# A nanobody against the helical face of a Bacteroidota acyl carrier protein

The surface covered by this nanobody was a mostly helical patch on an acyl carrier protein from Bacteroidota. Valine, leucine, methionine and phenylalanine side chains made it largely hydrophobic, with a few serines and acidic residues alongside them.

Target sequence: MGRITEEQIKEDLIKFIKKEIVDPSVELDQNTVLSEAGVDSFSVVELVLFLERKHGITIGEKSMLPQNFRTVQTLATCASNSQ

Starting nanobody (VHH): EVQLQASGGGLVQAGGSLRLSCAASGRTSDILIMAWFRQAPGKEREFVTAIFWRLGITSYTDSVKGRFTISRDNAKNTVYLEMNSLKPEDTAVYYCATLIFNWDWTMSDESSYDYWGQGTQVTVSS

The predicted pose of the binder on its target:
Amino acid sequence: MGRITEEQIKEDLIKFIKKEIVDPSVELDQNTVLSEAGVDSFSVVELVLFLERKHGITIGEKSMLPQNFRTVQTLATCASNSQ
Amino acid sequence: EVQLQASGGGLVQAGGSLRLSCAASGRTSDILIMAWFRQAPGKEREFVTAIFWRLGITSYTDSVKGRFTISRDNAKNTVYLEMNSLKPEDTAVYYCATLIFNWDWTMSDESSYDYWGQGTQVTVSS
């Protein structure tokens, strides 16, 4: 199994967040500040578990930083680098 | 409201081992991170190690890597710090602390932590 692309990670994250974390009517793109869109910090757990479940990606301790969870873009880059 | 009870400190010879415990009670479902900090006489309190409560991801300051292990017992709402190969420079009061979910969390920054236990003294003789 090859590595999943950063673009696919972004698409999957947006879909997950809109389906499971925020109201589906919330406007969400890769640059939306997640805290301002209604994603609470408890969702850090859900996002990490999603990446592991969906893509087998484990976020390392050095990457468990608030700035990596600021937007879908920053989280996807972090996840892509953790492959 | 989270209450933390730290225990397990004591006097030990260099090269020895100790296990610290920190029992959490109250609204423990909101905990993001449990951590150990330490304060040696005349020094500022410093980060030692932390664990993401529900994820199990751990972090250690460089000086304790390979010697200290943090772990969690989910059934007891308790974290442990297993300290091996202890050195005189590990002598300090050890504090456990909890960081409740917020977007400004920083694992190694004591100001990010919301609730603190009483310290437990660890003394390592040479």

All structures and outcomes here were computed, and none was measured in an assay. Residues are numbered sequentially along each chain, without an antibody numbering scheme.

In the starting design, the binder's CDR2 residues F52, R54, L55 and I57 lay across target F42, V45, V48, L49, E61 and M64. From CDR3, F101, W103 and W105 covered the region around target S41, V44 and F69. Each trial made a mutation in the incumbent, the best design up to that point, and was judged against it.

## CDR2 beside target E61 and M64

Trial 1, S59Y in CDR2, was predicted to bind much more weakly than the starting design. The serine had only grazed target E61, and with tyrosine the binder could not be placed reliably. A large ring may not have fitted so close to the target.

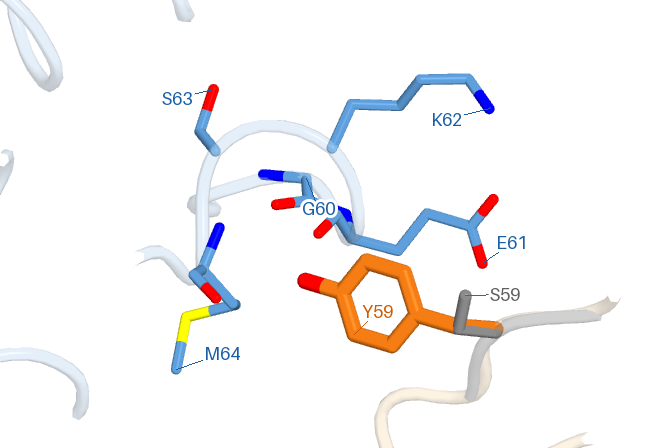
S59Y overlaid on the earlier pose near target E61, K62 and M64, with the old side chain gray, the new one orange and target residues blue. In every panel, a dashed line is a polar contact in that particular model; the text counts only contacts that most of the models share.

Trial 2, F52S in CDR2, gave a large predicted loss. The phenylalanine had rested against target M64, whereas the serine variant had no dependable binding geometry. Aromatic rings pair well with methionine, and a small hydroxyl side chain probably left it uncovered.

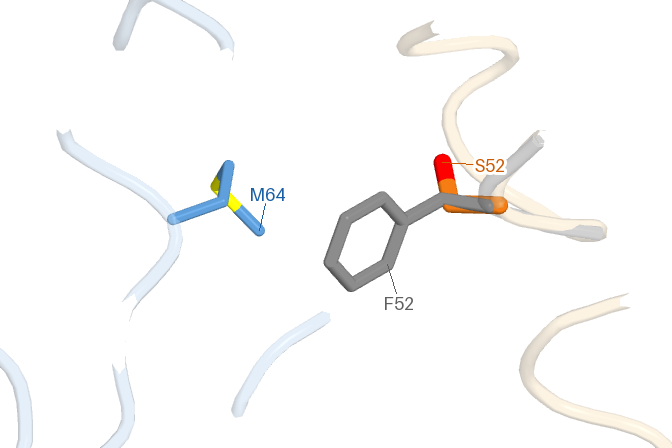
F52S overlaid on the earlier pose, beside target M64.

## CDR3 around target S41

Trial 3, W103T in CDR3, was expected to reduce affinity sharply. The tryptophan had contacted target S35, V39, D40, S41, V44 and F69 and hydrogen-bonded to the V39 backbone. No convincing complex emerged with threonine, which presumably could neither span that surface nor reach the backbone.

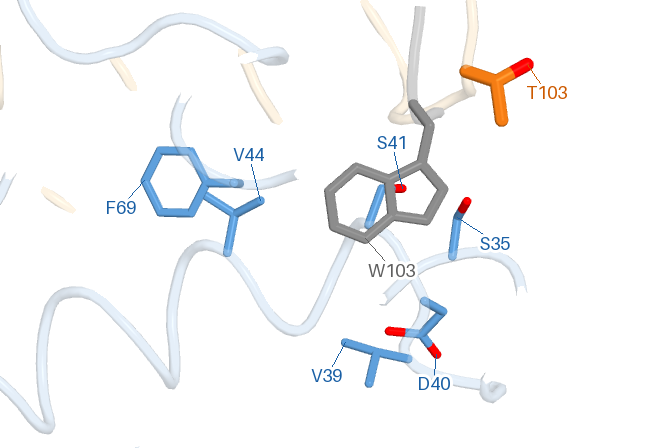
W103T overlaid on the earlier pose, among target S35, V39, V44 and F69.

In trial 4, F101I in CDR3, predicted affinity was far lower. The ring had lain against target S41 and F42, and the isoleucine variant's position on the target was uncertain. Keeping the side chain hydrophobic was apparently not sufficient.

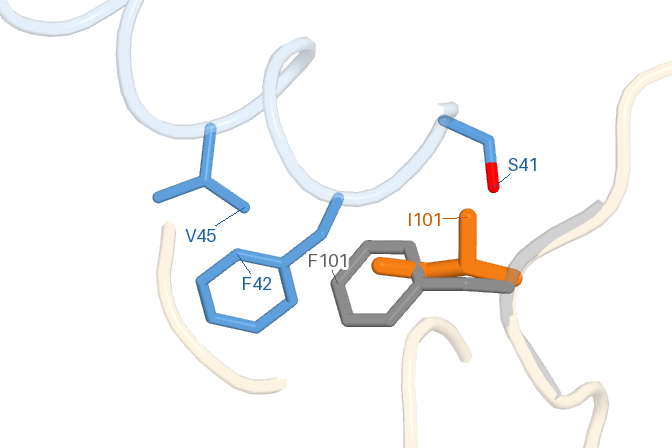
F101I overlaid on the earlier pose, near target S41, F42 and V45.

Trial 5, F101V, left predicted affinity about the same, and the starting design remained the incumbent. Valine only brushed target S41, and binder N102 lost its backbone hydrogen bond to that serine. The ring therefore seemed dispensable, but the contacts did not explain why valine was tolerated when the similar isoleucine was not.

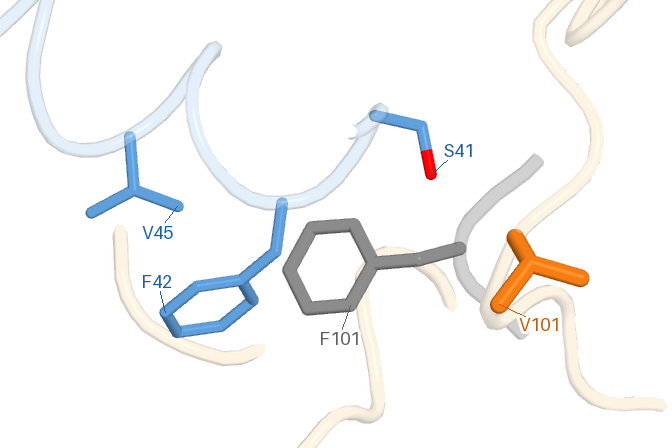
F101V with target S41, F42 and V45.

## The hydrophobic face of CDR2

Trial 6, L55W in CDR2, was expected to give a much weaker binder. Leucine had nestled against target V45, V48 and L49, while the tryptophan variant found no well-defined placement. This aliphatic stretch of helix probably suited leucine's size better than a broad, rigid indole.

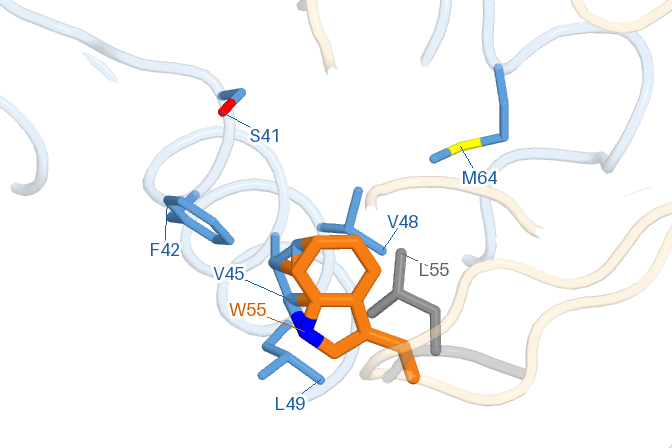
L55W with nearby target residues, including V45, V48 and L49.

Trial 7, F52L in CDR2, brought a large predicted loss. The ring that had met target M64 was gone, and the modelled complex was too uncertain to show a replacement contact. Together with F52S, this suggested a need for phenylalanine's shape or aromatic character, beyond simple hydrophobicity.

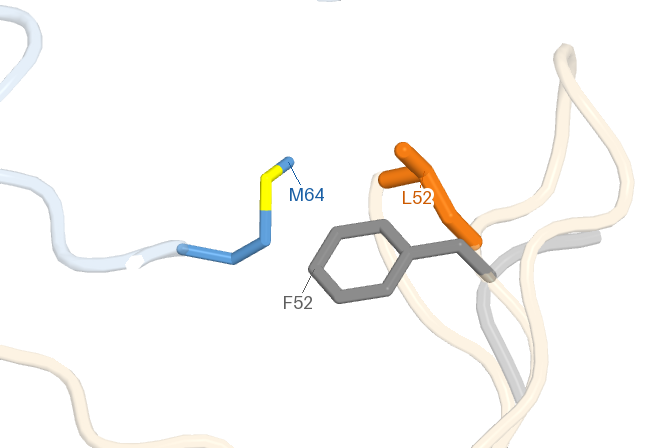
F52L beside target M64.

## CDR3 and neighbouring CDR1

Trial 8, D109N in CDR3, was predicted to bind more tightly and became the incumbent. Neither aspartate nor asparagine made a persistent contact with the target, so direct contacts did not account for the gain. Removing a negative charge might have eased long-range repulsion from acidic target residues or altered the loop's conformation. All later trials carried N109.

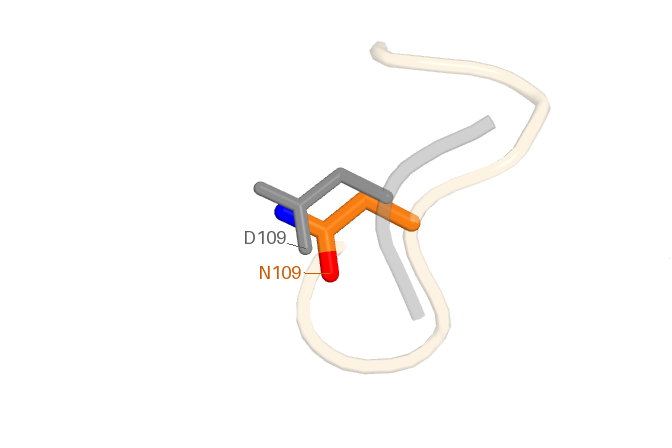
D109N, with no target residue close enough to be drawn.

In trial 9, L32I in CDR1, predicted affinity fell far below that of the new incumbent. Leucine had made only glancing contact with target V45, and the isoleucine variant could not be positioned with confidence. So light a contact hardly explained the loss, although branching next to the backbone may have disturbed the loop.

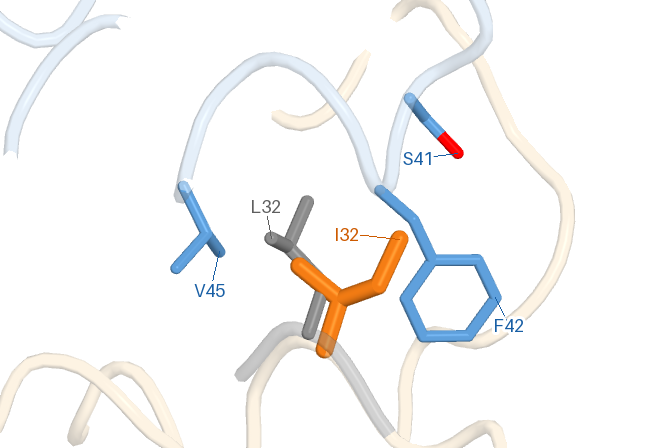
L32I near target S41, F42 and V45.

Trial 10, W105F in CDR3, was predicted to bind much more weakly. In the incumbent, the tryptophan had pressed against target V44, M64, L65, P66 and F69 and hydrogen-bonded to the M64 backbone. The variant yielded no trustworthy arrangement. Phenylalanine is smaller and lacks the indole NH, and either difference could have mattered.

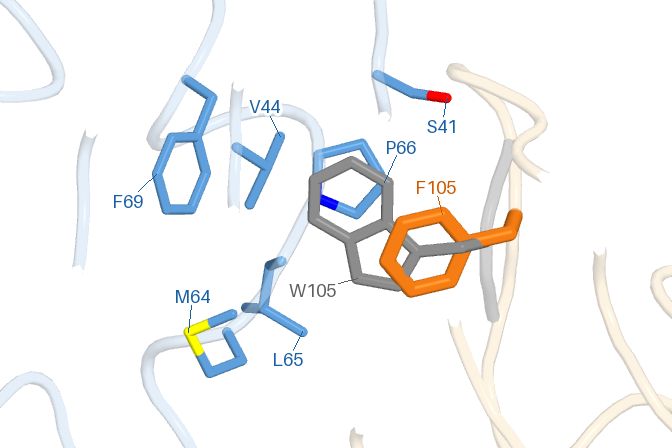
W105F overlaid on the earlier pose, among target V44, M64, L65, P66 and F69.

Trial 11, W103S in CDR3, was expected to reduce affinity greatly. It removed the indole that had reached from target S35 to F69 and bonded to the V39 backbone, leaving the binding mode unresolved. As with threonine, a small polar residue seemed unable to replace that combination of bulk and hydrogen bonding.

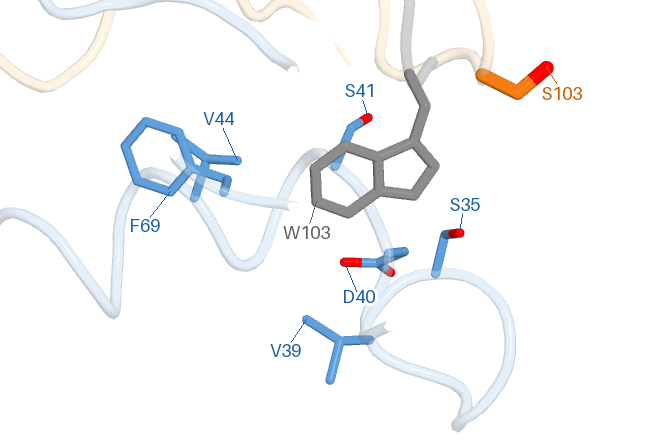
W103S overlaid on the earlier pose, among target S35, V39, V44 and F69.

## CDR1 and CDR2 along the target helices

Trial 12, I57R in CDR2, gave a predicted loss and was not kept. Isoleucine had lain against target E61 and M64. Arginine instead formed a salt bridge with target E52 and a hydrogen bond to the backbone of target I59. These polar contacts probably did not repay the lost packing and the cost of drawing a charged group out of water.

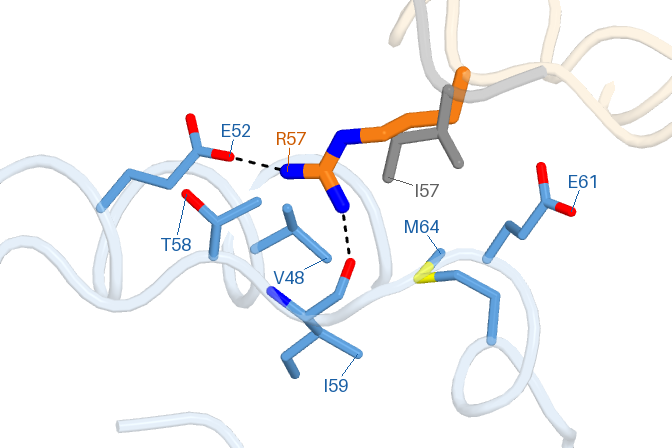
I57R with target E52, I59, E61 and M64.

Trial 13, I31E in CDR1, made no appreciable difference to predicted affinity, so the incumbent stayed. Neither side chain engaged the target consistently, which may explain why the added charge was tolerated. The binder's neighbouring D30 gained a hydrogen bond to target S41, without evident net benefit.

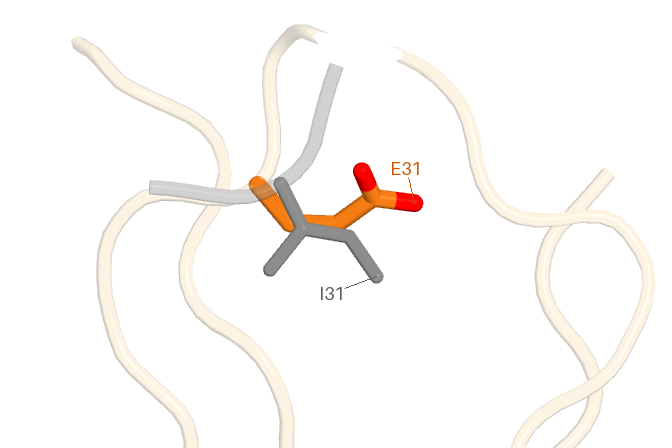
I31E, with no target residue near enough to appear.

Trial 14, L32F in CDR1, was expected to enhance affinity and joined D109N in the incumbent. Where leucine had skimmed target V45, phenylalanine settled against target V44. The longer, flat side chain probably reached hydrophobic surface that leucine could not. Unlike isoleucine, it also avoided branching at the beta carbon, consistent with shape being decisive here.

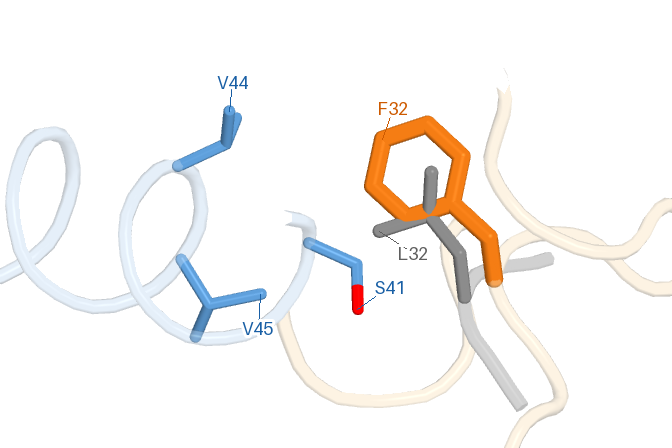
L32F with target S41, V44 and V45.

Trial 15, R54L in CDR2, was predicted to bind about as tightly as the incumbent and was not carried forward. Arginine had leaned on target F42 and V45, while leucine retained only the V45 contact. The position appeared to supply mainly nonpolar contact, with little need for a positive charge.

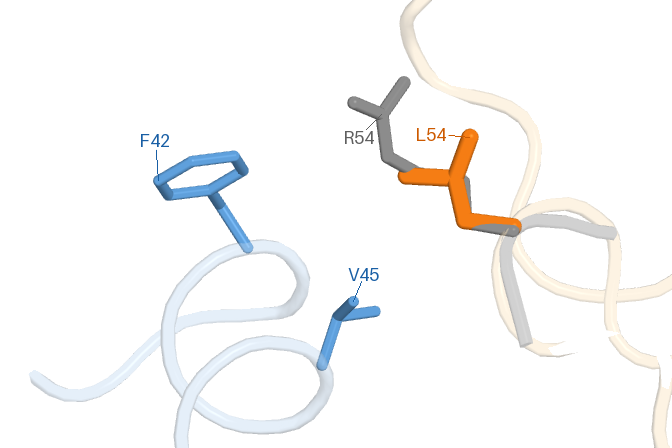
R54L beside target F42 and V45.

In trial 16, S29D in CDR1, predicted affinity was essentially unchanged, and serine was retained. Both residues made only marginal contact with target F42, suggesting a peripheral position where the extra charge could remain in water.

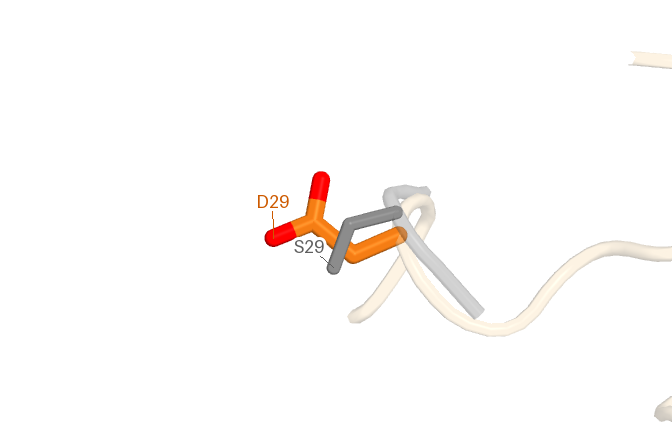
S29D, with no target residue close enough to be shown.

## The interface as a whole

The best design was D109N + L32F, which was predicted to bind much more tightly than the starting nanobody. Confidence in its modelled interface was moderate.

Final sequence: EVQLQASGGGLVQAGGSLRLSCAASGRTSDIFIMAWFRQAPGKEREFVTAIFWRLGITSYTDSVKGRFTISRDNAKNTVYLEMNSLKPEDTAVYYCATLIFNWDWTMSNESSYDYWGQGTQVTVSS

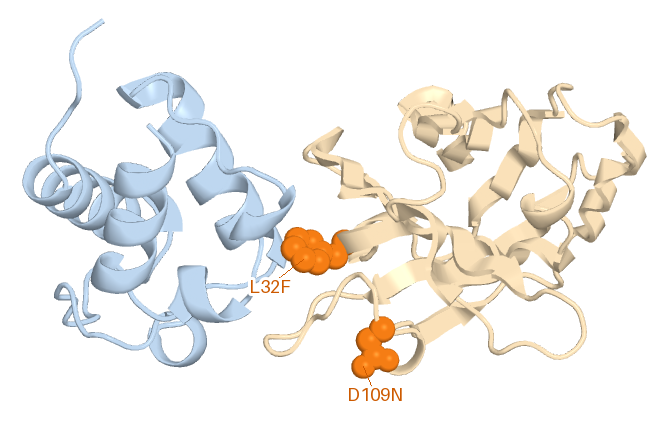
The whole final complex, with the target pale blue, the binder pale orange and the side chains changed by D109N + L32F as orange spheres.

The predictions favored a binder that covered this hydrophobic patch with closely fitting side chains. In CDR3, that meant tryptophan at 103, against target S35, V39, V44 and F69, and at 105, against target M64 through P66 and F69 with a hydrogen bond to the M64 backbone. In CDR2, it meant phenylalanine at 52 over target M64, leucine at 55 on target V45, V48 and L49, and isoleucine at 57. A small serine suited binder position 59, where it hydrogen-bonded to target E61 in the final model. Phenylalanine was preferred at binder position 32, reaching target V44, and neutral asparagine at 109, for reasons the contacts left open.

Binder positions 29, 31 and 54 accepted the substitutions tried without a predicted gain, and 101 accepted valine. The predictions argued against shrinking the binder's aromatics at 52, 103 and 105, placing large rings at 55 or 59, using isoleucine at 32 or 101, and trading the nonpolar contact at 57 for an arginine salt bridge.